The starting design was a 75-residue minibinder modelled against a peptidase S9 prolyl oligopeptidase catalytic domain-containing protein from Noviherbaspirillum denitrificans.

Target sequence: MRWLALRVPALYMDNGWGLPKRQLHKEQDLGTYRRSLVQPEDNRALRACAEFRGDVLLVESECDNTIPHEVICSYRDACVKSRSLTYRVIEGADHGLSEEHWQRAYTALLMNWMTEMVQGARMGSHAAPNAMPGNTVPEAPPTPA

Starting binder: MSKFLALIANNPGFSLLSTRKKGGRTYITLVDADGDTIVIVLIDNDDDDDDDIEEALKSSDDDDVIAVFNFLPFR

In silico complex, binder last:
């Protein structure tokens, strides 16, 4: 796996790993835990992110009432070995992207990031696919959504 | 989903080859401009499953895979 896209990722204490999430909500003080900055050595998911060497997209919803900003910070700060980290916030968005324009904003972010990462990886490793005249590259600027 | 597939299909850098669903995941196979295969794995979680992230990152050997967690709210 070379590319990782996360959207408002959750965080749970390691002591309940593999248990049903409904049980974890009853047994763990998630409100307090998720408001702290958690280190990779203390969390299995964050440790996995800390070892990942590919490209990462991390997307936060500005008005997320489920996943506080500190969880996003913990994931962002964990990606210390990644080739790149793209962090974006969807203004006004809730956790579930309940409105269509938030869903369109997310799919545009994802599509643009994927295109850039794949094209960057291919061009960095190979000669240009056309060794003939170099005037065939399209140069249209991206339109913001 | 259909809007995302349309964005892929209209992207001049990619050609959509196939779409498969298996085990709550969607696999989208693309071919890039160099003729190389790329697989997008859409993992449609209900937002609260960080053990799927650890599992995917531990077990993956595939170089040209894009893992997308919590893609959209339409499960």
């Amino acid at each position: 796996m070379r590319w990782l896209a996360l959207r408002v990722p959750a965080l749970y204490m390691d002591n309940g790993w593999g248990l049903p999430k409904r049980q974890l909500h009853k047994e763990q003080d998630l409100g307090t835990y998720r408001r702290s900055l958690v280190q990779p050595e203390d969390n299995r998911a964050l440790r996995a992110c800390a070892e990942f060497r590919g490209d990462v997209l991390l997307v936060e919803s500005e008005c997320d009432n489920t996943i506080p900003h500190e969880v996003i910070c913990s994931y962002r700060d964990a990606c210390v070995k990644s080739r790149s980290l793209t962090y974006r916030v969807i203004e006004g968005a809730d956790h579930g992207l309940s409105e269509e324009h938030w869903q369109r904003a997310y799919t545009a972010l994802l599509m643009n990031w994927m295109t850039e990462m794949v094209q960057g990886a291919r061009m960095g490793s190979h000669a240009a696919p056309n060794a003939m005249p170099g005037n065939t590259v399209p140069e249209a600027p991206p339109t913001p959504a | 989903m259909s809007k995302f597939l349309a964005l892929i299909a209209n992207n001049p850098g990619f050609s959509l080859l196939s779409t498969r669903k298996k085990g709550g995941r969607t696999y989208i196979t693309l071919v890039d401009a160099d003729g190389d295969t790329i697989v997008i794995v859409l993992i449609d979680n209900d937002d609260d499953d960080d053990d799927d992230i650890e599992e995917a990152l531990k077990s993956s050997d595939d170089d040209d895979v894009i893992a997308v967690f919590n893609f959209l709210p339409f499960r």

All structures and effects on binding described here were computed, not measured.

The binder's fourth strand paired with the target's N-terminal strand, and binder N70, just beyond it, hydrogen-bonded to target R7. The binder's first helix and sheet covered the target helix bearing T107, L110, M111, M114 and V118. An acidic binder loop and the second helix lay against target Y12, W17, K21 and R44. This design was the first running best.

D48A+I66V+P73I underperformed in silico and was dropped. In the acidic loop, A48 lost the backbone hydrogen bond that D48 had made to target Y12. Binder V66 still met target W3 and M114, and I73 still met target G96. A looser loop is one possible cause, but no replacement was tested alone.

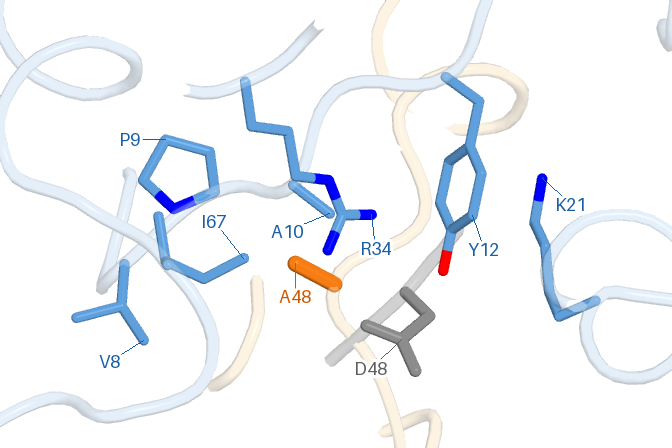
D48A near target Y12 and K21, with the old side chain gray, the new one orange and target residues blue. Here and below, any dashes link polar atoms that lie close in one sampled model; the text counts only contacts that most of the models share.

E54M+L72M was predicted to be deleterious. Methionine at 54, in the second helix, still lay against target R44 and A48 but gave up the salt bridge to R44 and the contact with target W17. In the C-terminal loop, M72 lost leucine's contacts with target Q103 and T107. Either site could have contributed.

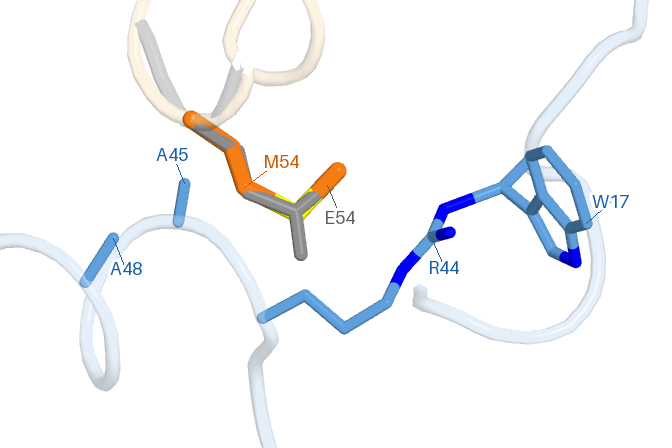
E54M beside target W17, R44 and A48.

The calculation strongly disfavored F4Q+F69I+N70W. Binder F4 had covered target T107, L110 and M114, whereas polar Q4 met target Y106. Binder I69 lost the packing against target L4 and L6 and the backbone bond to A5, while W70 only grazed target R7. Hydrophobic cover and strand pairing both appeared to suffer.

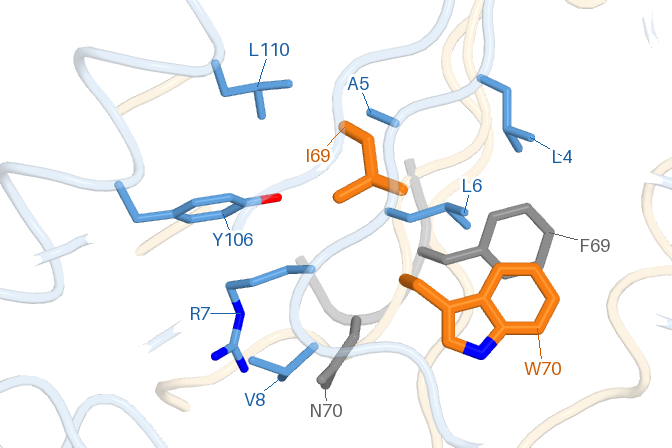
F69I and N70W along target L4, A5, L6 and R7.

D32N+D51S was expected to hurt. Binder D32, on the second strand, had formed a salt bridge with target R122, and loop residue D51 had paired with target K21 while touching W17. Neither uncharged replacement held a steady contact, suggesting a cost from lost charge pairing.

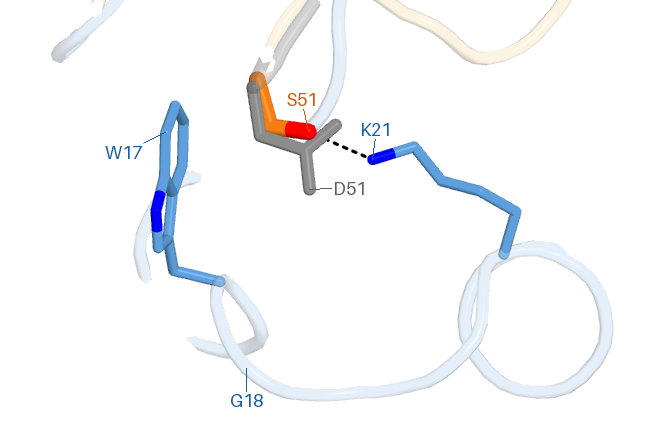
D51S near target W17, G18 and K21.

D34N+E54L was predicted to be neutral and was not kept. Binder loop position 34 only brushed target R122 in either form. L54 still touched target R44 without the salt bridge, so that charge pair looked dispensable.

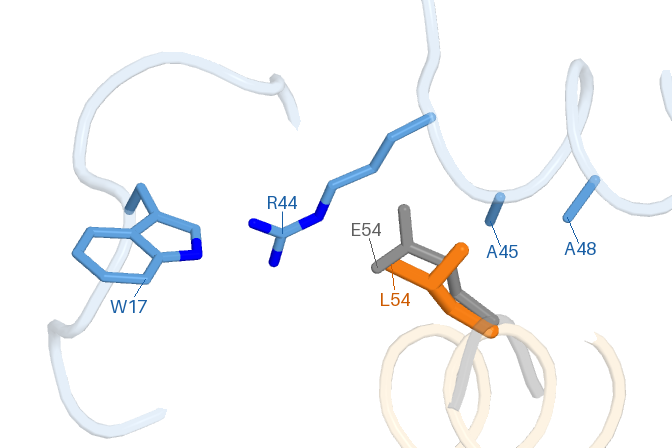
E54L with target W17, R44 and A48.

E54Y+A56M+D62A made little computed difference, leaving the starting design as the running best. Tyrosine preserved packing against target W17 and R44, again with no salt bridge. Binder positions 56 and 62 had at most glancing contact with the target's N-terminus before and after.

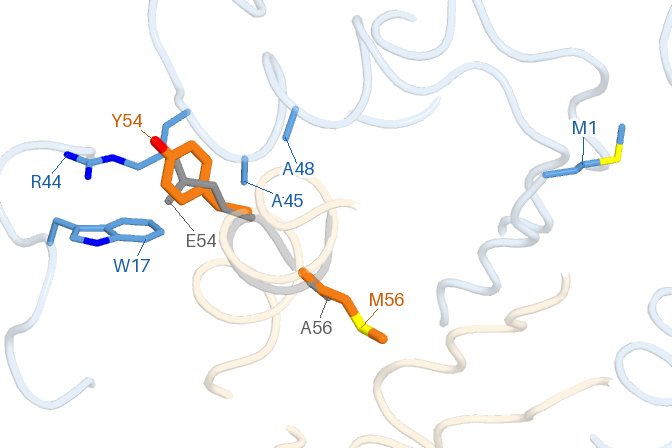
E54Y and A56M with target M1, W17 and R44.

E54K+S60I+D64N outperformed the starting design in silico and became the running best. The direct contacts do not readily explain why. Binder K54 lay against target A48 and R44 despite the like charge, I60 touched target M1 as serine had, and N64 surrendered salt bridges to target R2 and R122. However, binder D48 and D52 gained salt bridges to target R22 and R44, respectively, so a rearranged acidic loop may have compensated.

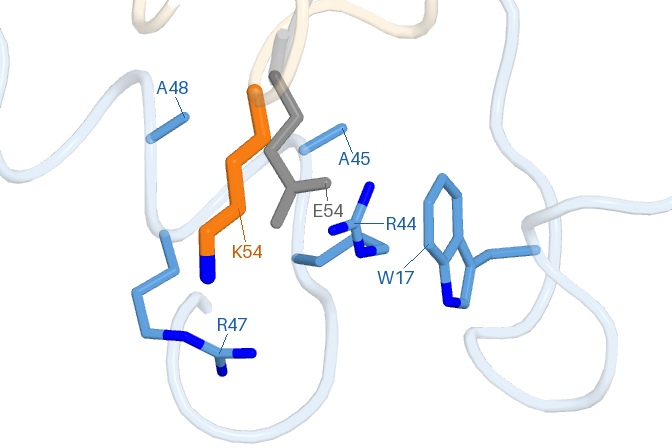
E54K among target W17, R44, R47 and A48.

D50P+A67V was computed to be favorable, and both replacements joined the running best. Binder D50 had by then only skimmed target K21, whereas proline nestled against target Y12, W17 and L24. Its nonpolar ring suits such a patch and may also have stiffened the loop. Valine, a good strand former, kept the backbone bonds from position 67 to target W3 and A5 and packed against target L4 instead of M1. The credit cannot be divided between the two.

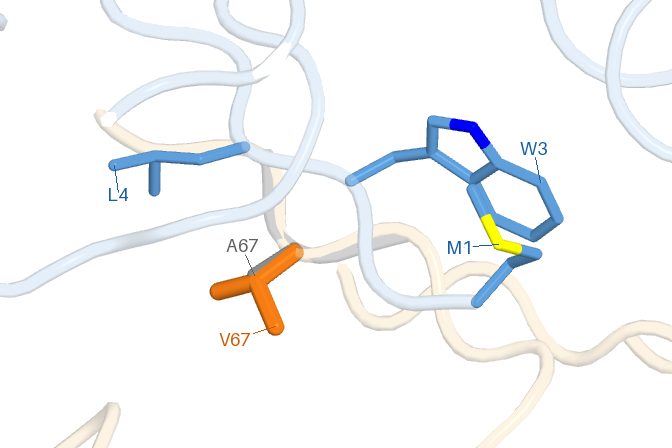
A67V beside target M1, W3 and L4.

D48E+D52Q+V65L underperformed this new running best by a wide margin in silico. Binder E48 lost a backbone bond to target K21, and Q52 lost both the contact with target W17 and the salt bridge to R44. Binder P50 also left target Y12. L65 added contacts at the start of the target strand, so disruption of the loop seems the likelier cause.

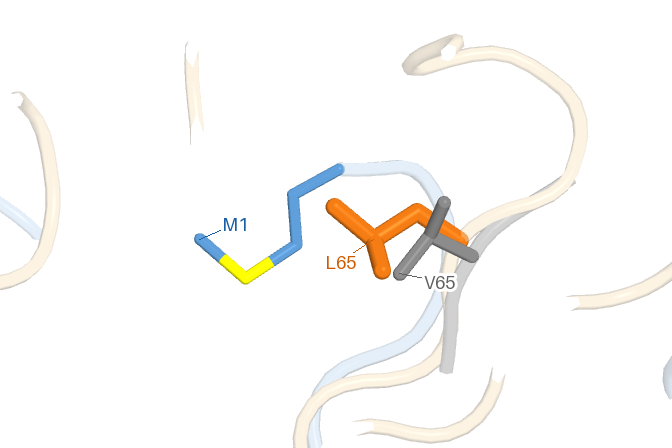
V65L next to target M1.

K3L+D61T+F69I was predicted to be strongly deleterious. In the first helix, L3 exchanged a salt bridge with target E100 for packing against target R104 and T107, while binder position 61 stayed peripheral. I69 kept target L6 and added a backbone bond to R7, but no longer reached L4. An extra hydrogen bond was therefore no guarantee of a better prediction.

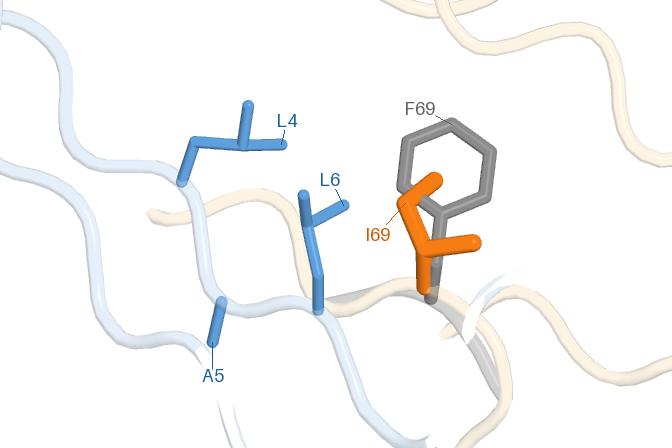
F69I against target L4, A5 and L6.

K3L+I66M+F69I was also heavily disfavored by the calculation. Binder M66 touched target W3, W113 and M114 just as isoleucine had, and positions 3 and 69 changed as in the preceding variant. That points to the shared pair of replacements, without separating the lost salt bridge from the lost aromatic ring.

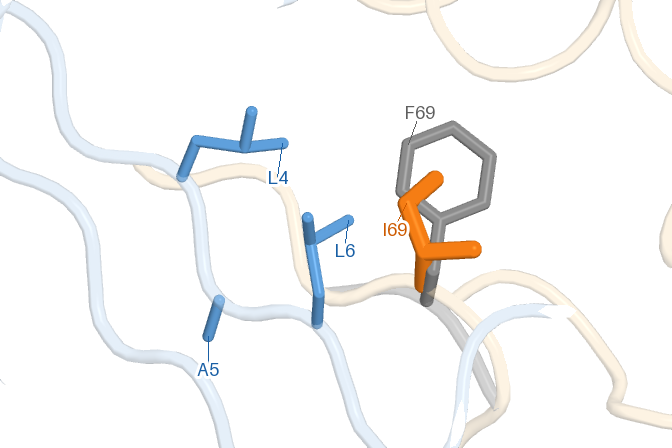
F69I facing the target strand at L4, A5 and L6.

N10K+D36R was computed to be neutral and was not carried forward. Binder position 10 stayed out of the interface. On the third strand, R36 gained a hydrogen bond to the backbone of target V118 and leaned against R122. Backbone bonds from binder D46 and F71 disappeared, perhaps offsetting those gains.

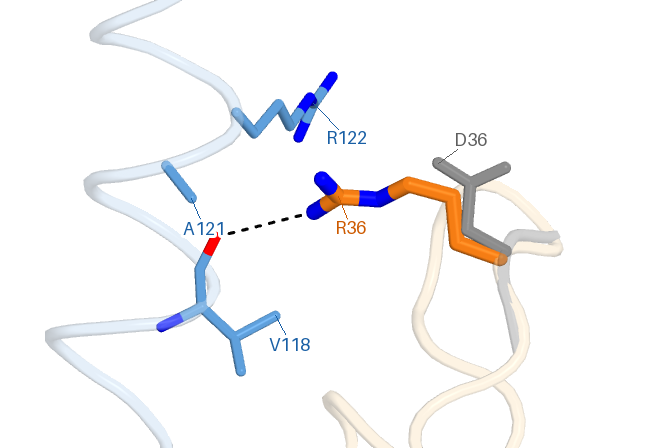
D36R near target V118, A121 and R122.

The calculation disfavored L7I+K54Y+N70M. Binder I7 kept target T107 but lost M111, while Y54 retained lysine's packing partners. M70 touched target Y106 and gave up all of asparagine's hydrogen bonds to target R7. Methionine cannot mimic an amide's hydrogen bonding, which makes it a plausible contributor.

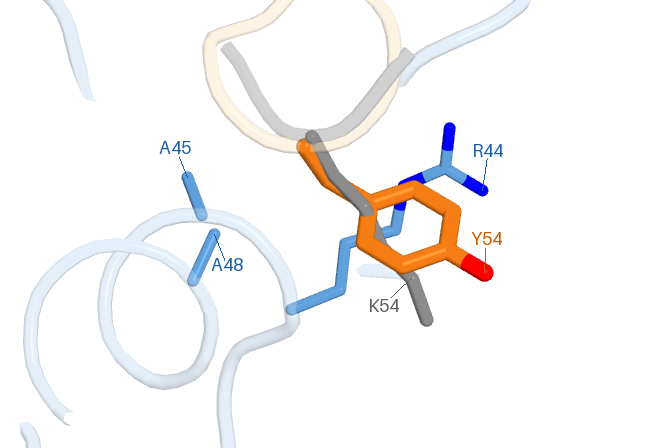
K54Y beside target R44, A45 and A48.

I38R+D47E+N70K was expected to hurt substantially. On the third strand, R38 met target W3 instead of V118, bringing a charge to a largely nonpolar surface. Binder E47 gained contact with target K21. K70 reached target V8 and kept its own backbone bond to target R7, but lost asparagine's side-chain bonds there. Positions 38 and 70 were the likelier liabilities.

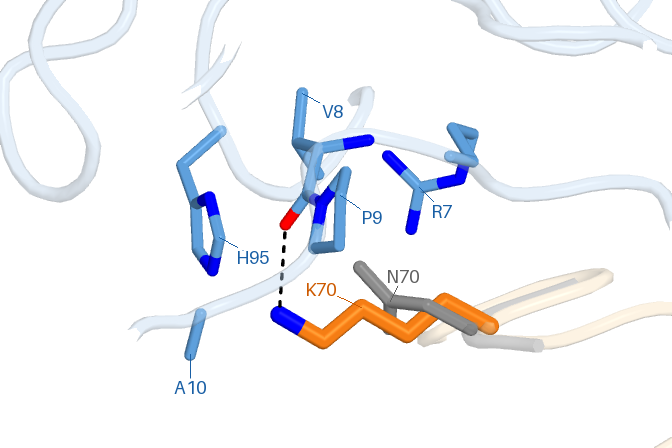
N70K near target R7, V8 and H95.

D47W+D51E+F69L was computed to be highly unfavorable. Binder W47 only grazed target A10, and E51 formed a salt bridge with target R44 as binder K54 lost contact with R44 and A48. Like isoleucine, leucine at 69 failed to reach target L4, consistent with a need for phenylalanine's longer, flat side chain.

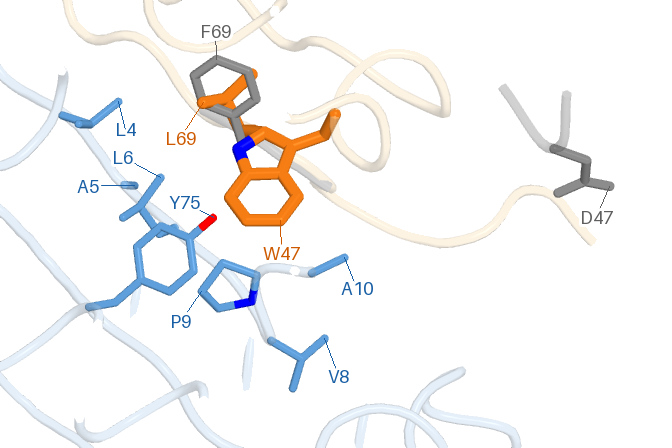
F69L and D47W with target L4, L6, A10 and Y75.

I40V+D47E+V67Y underperformed in silico. The shorter V40, on the third strand, scarcely reached target M114, and binder E47 remained marginal. Y67 kept its backbone pairing, but both it and binder L57 lost contact with target L4, suggesting that the ring fitted poorly there.

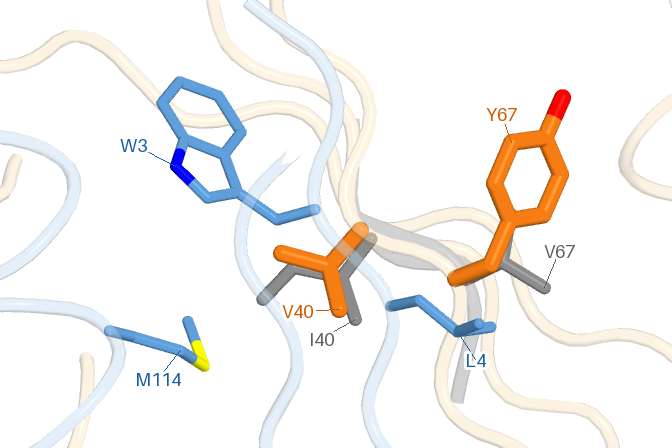
V67Y and I40V with target W3, L4 and M114.

D52F+D62E+V67L was predicted to be markedly deleterious. Binder F52 lost aspartate's contacts with target W17 and R44, while position 62 still only brushed target R2. L67 held the strand pairing but lost target L4. Both the missing charge pair and the poorer packing could have mattered.

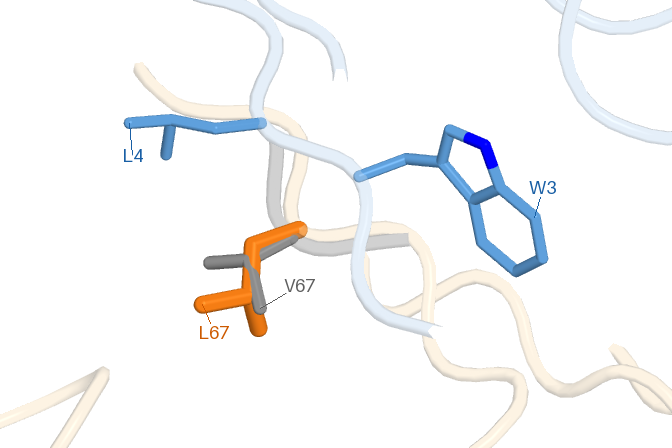
V67L beside target W3 and L4.

The best design overall carried D50P+E54K+S60I+D64N+A67V. It far outperformed the starting design in silico, and its interface was predicted with confidence.

Final binder: MSKFLALIANNPGFSLLSTRKKGGRTYITLVDADGDTIVIVLIDNDDDDPDDIKEALKSIDDDNVIVVFNFLPFR

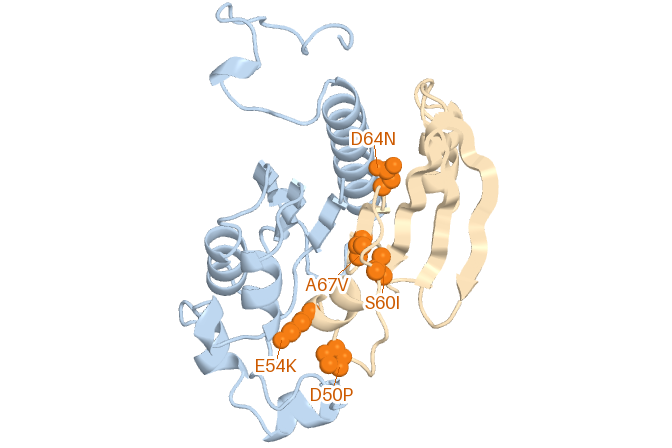
The final complex, with the target pale blue, the binder pale orange and side chains that differ from the start as orange spheres.

For this target, the predictions favored a binder strand paired with target W3 through R7, carrying valine at 67, phenylalanine at 69 to span target L4 and L6, and asparagine at 70 to hydrogen-bond with target R7. Nonpolar binder residues F4, L7, I8, F14, I38, I40, I66, V68 and F71 covered the target helix from Y106 to V118, with binder K3 pairing with target E100 nearby. In the acidic loop, the favored arrangement placed P50 against target Y12, W17 and L24, D52 against target R44, and the backbone of D48 against target K21. Binder position 54 accepted several kinds of side chain.

The calculations argued against aliphatic residues at binder position 69, side chains larger than valine at 67, and giving up the amide at 70 or the negative charge at 52. Every variant combined replacements, so these preferences for individual positions remain inferences.